# Side-chain swaps in a minibinder for a Lahexavirus thioredoxin domain-containing protein

The target, a thioredoxin domain-containing protein from Lahexavirus: MTNVKFFTAAWCVNCKNIKPVVEQYANVEYVDIDTEAGMEAASKLGIRGIPTLVKEDGEKISGANIHKVKEFLGVM

The starting design, a helical minibinder of 93 residues: GKKEKLLEEIDEVIEEFVRKHRPSSEKYLDLILFRTALVEVIAARANGRISKKEVRKKFRELKKIVKDIAKDDEEANDRLQQLLFQLKLVALQ

Structure prediction before any mutation:
Amino acid sequence: MTNVKFFTAAWCVNCKNIKPVVEQYANVEYVDIDTEAGMEAASKLGIRGIPTLVKEDGEKISGANIHKVKEFLGVM
Amino acid sequence: GKKEKLLEEIDEVIEEFVRKHRPSSEKYLDLILFRTALVEVIAARANGRISKKEVRKKFRELKKIVKDIAKDDEEANDRLQQLLFQLKLVALQ
């Protein structure tokens, strides 16, 4: 089962939309970009928007396209 | 550049919000004050007048203001919060 960091924030509508699918197919570590630590982590990885998923190998995807998220997680 | 384009997007969201909700004079003033404060933080940082720590504090305040103004429009709040995130990234470079 894939391990991902899920860059998110409480106000993020698209994060809420993809969350059930991500949790179904991956082990999730949440990174809240509204914290200083989360903002720093996002900056270091060049993340410019949320939601963003990051695999252990550094591969990442941004946005809320469910089909692309599933493909990224190895479901499709 | 990036800052100018992001501020234009902020203005577009504010304009759409005002057209959609027809806010009271008080809430409209709050939007104007928000926009003014945002520009001031960006300018102050660019001119070296405030530290990164101060930028973080100011953006925390701005994010709370947006949440309050747009409490009844989750999509508008999302759009403004995304733009604030991007502007904060630029300001902290």

## The site

The target offered a mixed surface of loops and helices. Its Trp11 and Val13 formed one nonpolar patch, while Ile33, Met39 and Ala42 formed another beside the loop running from Ile47 to Ile50. The target's Lys16 and Arg48 supplied positive charge, and Asp34 and Glu36 negative charge. The binder met this surface mainly through helix 4, with some contact from helix 3.

All structures and binding outcomes described here were computed, and none was measured.

## Candidate 1: E4A

The E4A swap was predicted to leave binding about the same. Binder position 4, in helix 1, had no persistent contact with the target as either glutamate or alanine, so removing its negative charge probably cost the interface nothing. The starting design remained the best design so far.

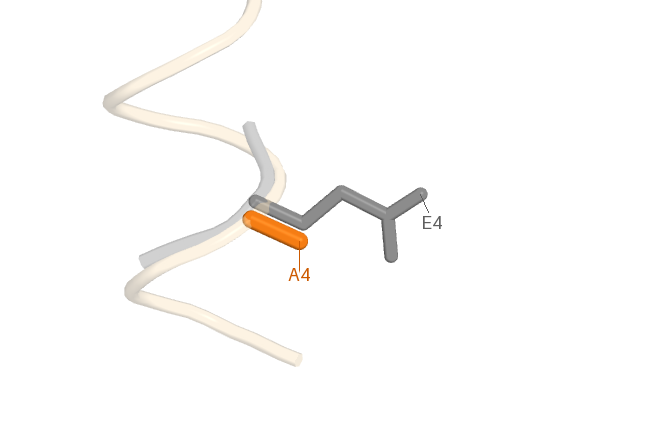
The E4A swap, with the old side chain gray and the new one orange; target residues, blue in the close-ups, are too distant to appear here. Only one of the repeated predictions is pictured each time, with dashes for its possible hydrogen bonds; only those that persist from model to model count as bonds in the text.

## Candidate 2: R56K

With R56K, in helix 3, no real change in affinity was expected. The binder's Arg56 had rested against the target's Glu36, and lysine formed a salt bridge with that residue. Both side chains are long and positive, which may explain why either suited this acidic neighbor. The swap was not kept.

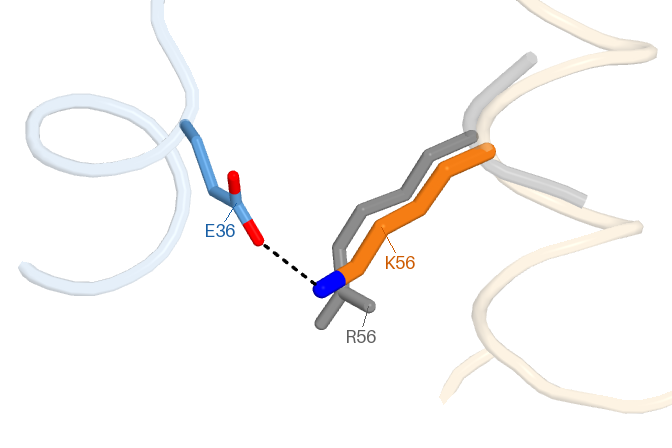
The R56K swap beside the target's Glu36.

## Candidate 3: F85L

F85L was predicted to destabilize the complex severely. From helix 4, the binder's Phe85 had nestled among the target's Ile33, Met39, Ala42, Arg48 and Gly49. With leucine, the binder could not be placed reliably on the target. Leucine is also hydrophobic, but it is smaller and lacks a flat ring, so it probably could not fill the same space. Phenylalanine stayed.

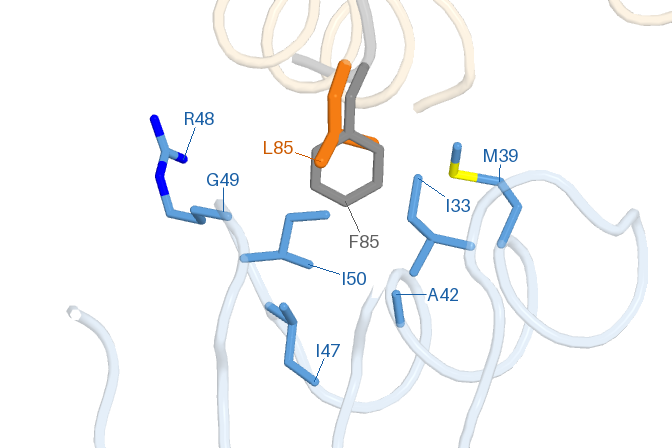
The F85L swap among the target's Ile33, Met39, Ala42 and residues Ile47 to Ile50.

## Candidate 4: E74W

The candidate carrying E74W was predicted to bind far more weakly and was dropped. The binder's Glu74, in helix 4, had lain against the target's Val13 and formed a salt bridge with Lys16. Tryptophan kept the Val13 contact but not the bridge.

One turn along the helix, the binder's Asp78 also lost both its packing against the target's Val13 and its hydrogen bond to that residue's backbone. This suggested that the bulky indole had disturbed the neighboring fit, which may have mattered more than the missing charge.

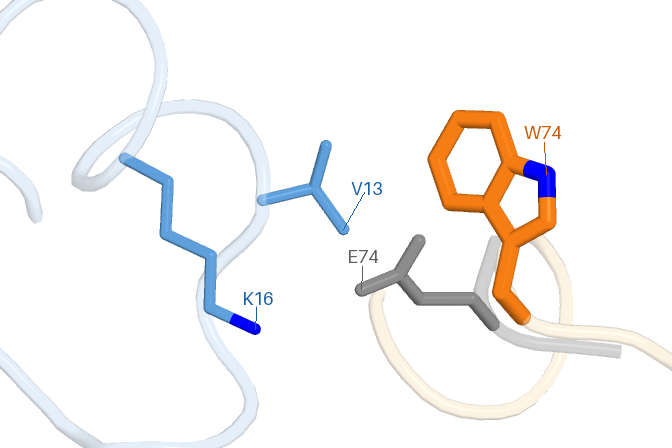
The E74W swap near the target's Val13 and Lys16.

## Candidate 5: Q82Y

Q82Y was expected to hurt binding badly. The binder's Gln82, in helix 4, had leaned on the target's Trp11 and hydrogen-bonded to the backbone of Ile50. The tyrosine version yielded no trustworthy binding arrangement. A flexible glutamine can bring its amide right up to an exposed backbone, whereas a large, rigid ring probably could neither fit there nor reproduce the bond. Glutamine was retained.

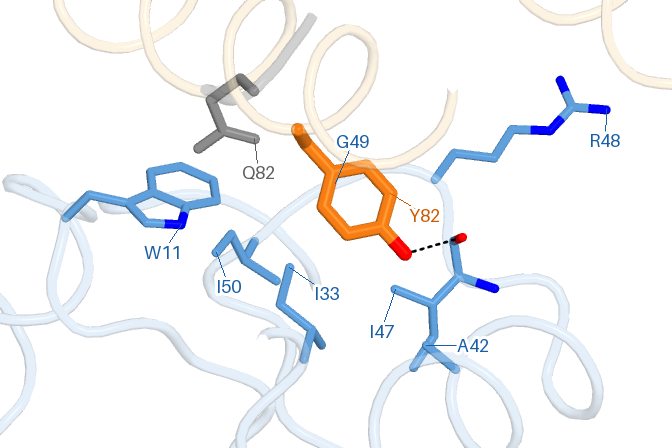
The Q82Y swap, with the target's Trp11, Ile33, Ala42 and residues Ile47 to Ile50.

## Candidate 6: D78S

D78S was predicted to stabilize the complex, and this candidate became the best design so far. The binder's Asp78, in helix 4, had touched the target's Trp11 and Val13 and hydrogen-bonded to the Val13 backbone. Serine gave up the packing against Trp11 but hydrogen-bonded to the backbones of both residues, while still touching Val13. A small, neutral hydroxyl can donate as well as accept hydrogen bonds, and probably suited this partly nonpolar spot better than a carboxylate.

Other contacts shifted too. The binder's Gln86 gained a hydrogen bond to the backbone of the target's Arg48, while binder residues Arg56 and Phe85 lost touch with the target's Glu36 and Ala42, respectively. The benefit may therefore have included a small resettling of the whole binder.

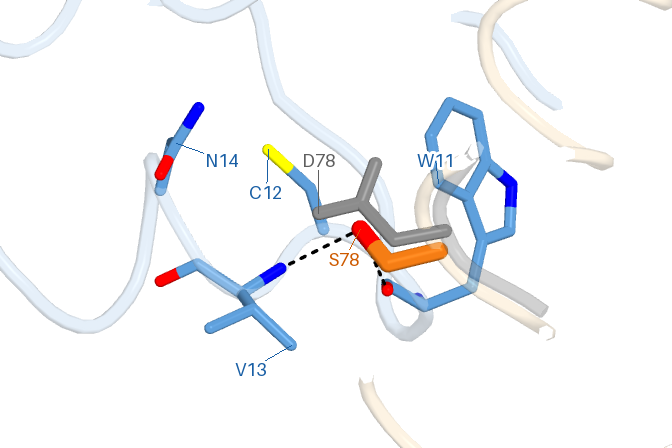
The D78S swap beside the target's Trp11, Cys12, Val13 and Asn14.

## Candidate 7: E74D

Predicted affinity held roughly steady with E74D, which was not adopted. Aspartate preserved the negative charge at binder position 74, but the shorter side chain only grazed the target's Val13 and no longer bridged to Lys16. Elsewhere, the binder's Arg56 gained a salt bridge with the target's Glu36. Either that compensated, or the Lys16 bridge had contributed little.

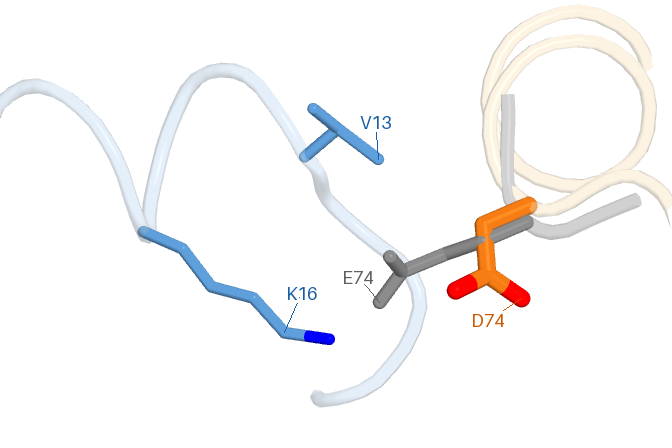
The E74D swap with the target's Val13 and Lys16.

## Candidate 8: L89F

For L89F, the prediction was much weaker binding, so leucine stayed. In the best design so far, the binder's Leu89 sat in helix 4 against the target's Met39, Ser43 and Arg48. Phenylalanine touched the same residues, so the contacts did not explain the loss. Possibly the ring was too large or stiff for a space that suited a branched side chain.

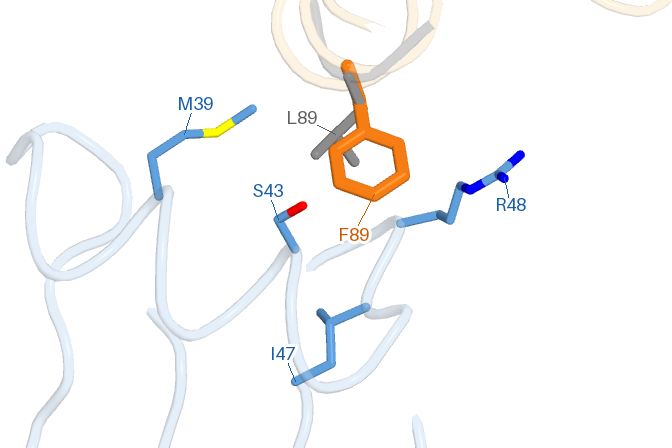
The L89F swap among the target's Met39, Ser43, Ile47 and Arg48.

## Candidate 9: V90D

The V90D candidate was predicted to bind more tightly and took over as the best design so far, carrying D78S with it. The binder's Val90, near the end of helix 4, had made no lasting contact with the target. Aspartate formed a salt bridge with the target's Arg48, putting an idle position to use opposite a positive charge.

The binder's Arg56 also gained a salt bridge with the target's Glu36. Since that pairing had appeared with E74D without a net benefit, the Arg48 bridge was the likelier source of the gain.

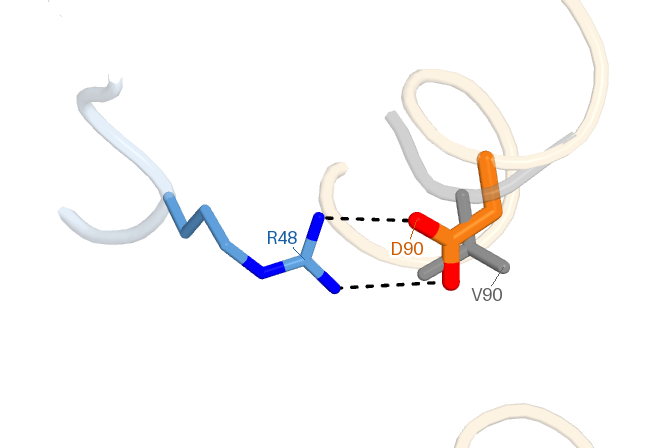
The V90D swap and the target's Arg48.

## Candidate 10: N77I

N77I was expected to hurt binding and was set aside. Binder position 77, in helix 4, only brushed the target's Trp11, whether it held asparagine or isoleucine. The extra hydrophobic surface thus brought no new packing, though the contacts gave no clear reason for the decline.

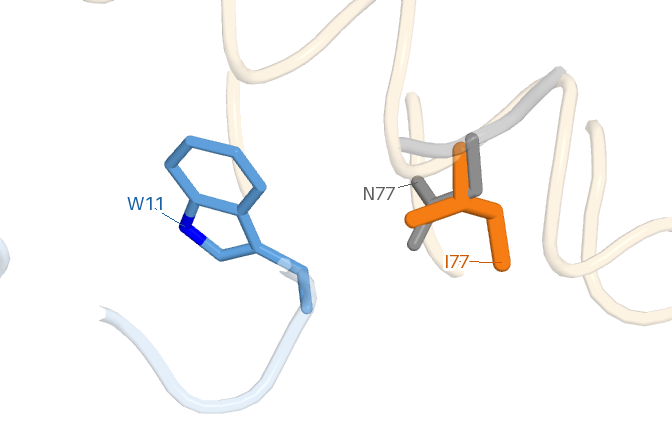
The N77I swap near the target's Trp11.

## Candidate 11: E74P

E74P was predicted neither to stabilize nor to destabilize the complex appreciably. Proline at binder position 74 made only glancing contact with the target's Val13 and could not pair with Lens16's positive charge as glutamate had. Together with E74D, this suggested that the bridge to the target's Lys16 was dispensable and that tryptophan's problem had been bulk, although tryptophan was tried before Ser78 was in place. Glutamate remained.

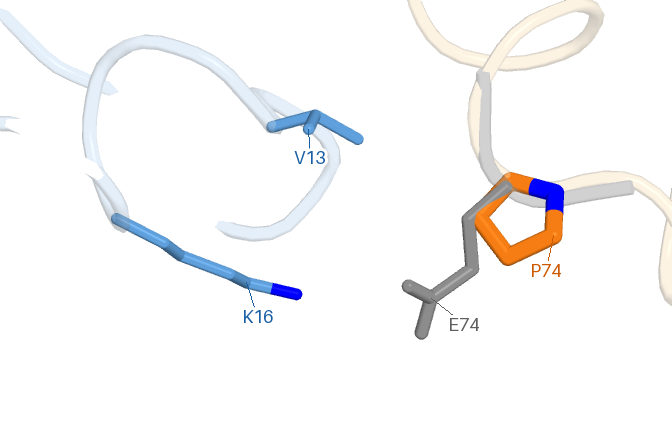
The E74P swap alongside the target's Val13 and Lys16.

## Candidate 12: Q81H

Little difference in binding was expected from Q81H. The binder's Gln81, in helix 4, lay against the target's Trp11, and histidine did likewise. An amide and an imidazole are both flat, polar groups that can rest on an indole ring, which plausibly made them interchangeable. The best design so far was unchanged.

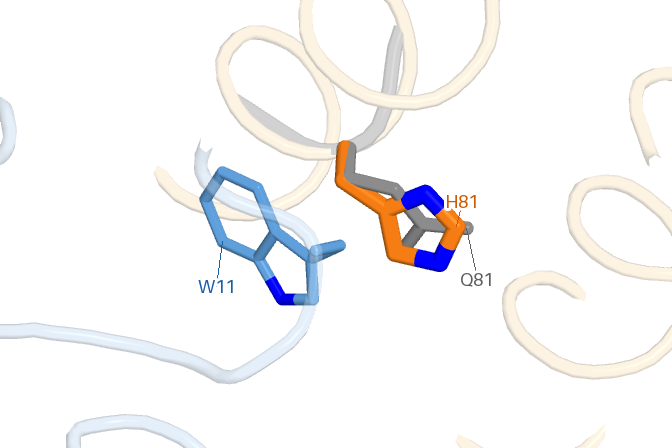
The Q81H swap against the target's Trp11.

## Candidate 13: H21T

The H21T candidate was predicted to bind about as tightly as the best design so far. Neither histidine nor threonine at this position in the binder's helix 1 engaged the target consistently, so the change in shape probably had little to act on. It was not carried forward.

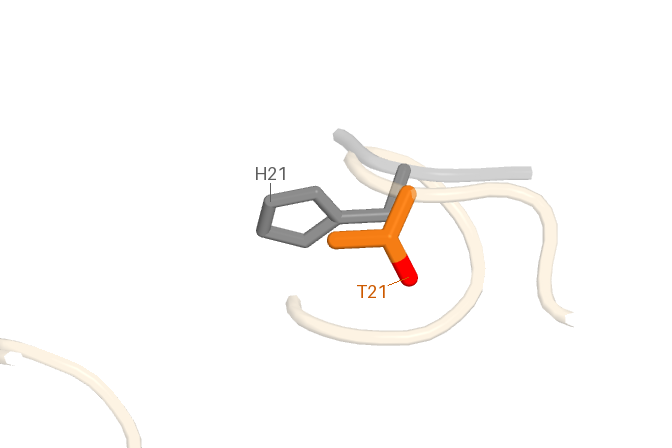
The H21T swap, with no target residue near enough to show.

## Candidate 14: E4A

Tried again, now alongside Ser78 and Asp90, E4A was once more expected neither to help nor to hurt. Binder position 4 still made no stable contact with the target as glutamate or as alanine, and glutamate was left in place.

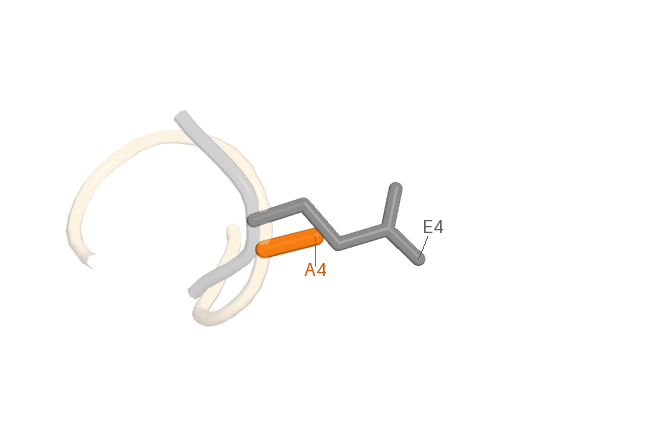
The E4A swap, with no target residue within drawing range.

## Candidate 15: A91L

A91L left the predicted stability of the complex essentially unchanged and was not taken up. Although binder position 91 lay in helix 4, directly after Asp90, neither alanine nor the larger leucine held a contact with the target. Belonging to the binding helix was evidently not enough to make a side chain part of the interface.

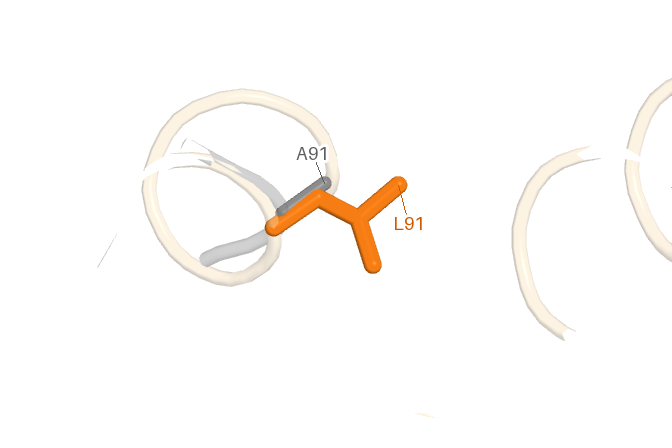
The A91L swap, with no target residue close enough to appear.

## Candidate 16: K88Q

With K88Q, binding was predicted to stay much as it was. The binder's Lys88, in helix 4, had formed a salt bridge with the target's Glu36 and lain along Met39. Glutamine kept the Met39 contact but lost the bridge, while the binder's Phe85 regained contact with the target's Ala42. The positive charge seemed optional, perhaps because the binder's Arg56 also paired with Glu36. Lysine was kept.

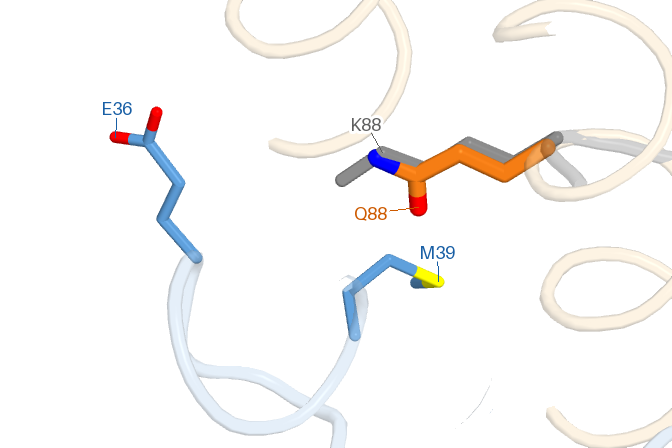
The K88Q swap near the target's Glu36 and Met39.

## The resulting design

The best design overall was candidate 9, which combined D78S and V90D. It was predicted to bind far more tightly than the starting design, and its interface was modelled with confidence.

Its sequence: GKKEKLLEEIDEVIEEFVRKHRPSSEKYLDLILFRTALVEVIAARANGRISKKEVRKKFRELKKIVKDIAKDDEEANSRLQQLLFQLKLDALQ

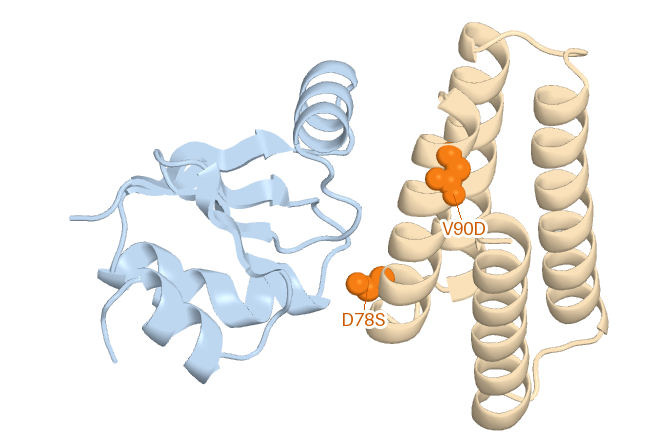
The whole final complex, with the target pale blue, the binder pale orange and the side chains that differ from the start as orange spheres.

## What this target wants from a binder

The predictions favored an interface carried by helix 4, with closely fitted side chains at its center. Binder position 85 called for phenylalanine against the target's Ile33, Met39, Arg48 and Gly49, and position 89 for leucine against Met39, Ser43 and Arg48. At binder position 82, glutamine supplied a hydrogen bond to the target's Ile50 backbone.

The predicted gains came from polar side chains on either side of that center: a small serine at binder position 78, bonding to the backbone of the target's Trp11 and Val13, and an aspartate at position 90, pairing with the target's Arg48. Not every salt bridge mattered equally, since those from binder positions 74 and 88 could be lost at little predicted cost. Binder positions 56 and 81 accepted similar side chains, and the swaps at 4, 21 and 91 made no appreciable difference.

The predictions argued against shrinking the binder's Phe85 to leucine, putting isoleucine at position 77, or introducing large aromatic rings at 74, 82 or 89. They favored matching the target's shape, exposed backbone and charge over simply adding hydrophobic bulk.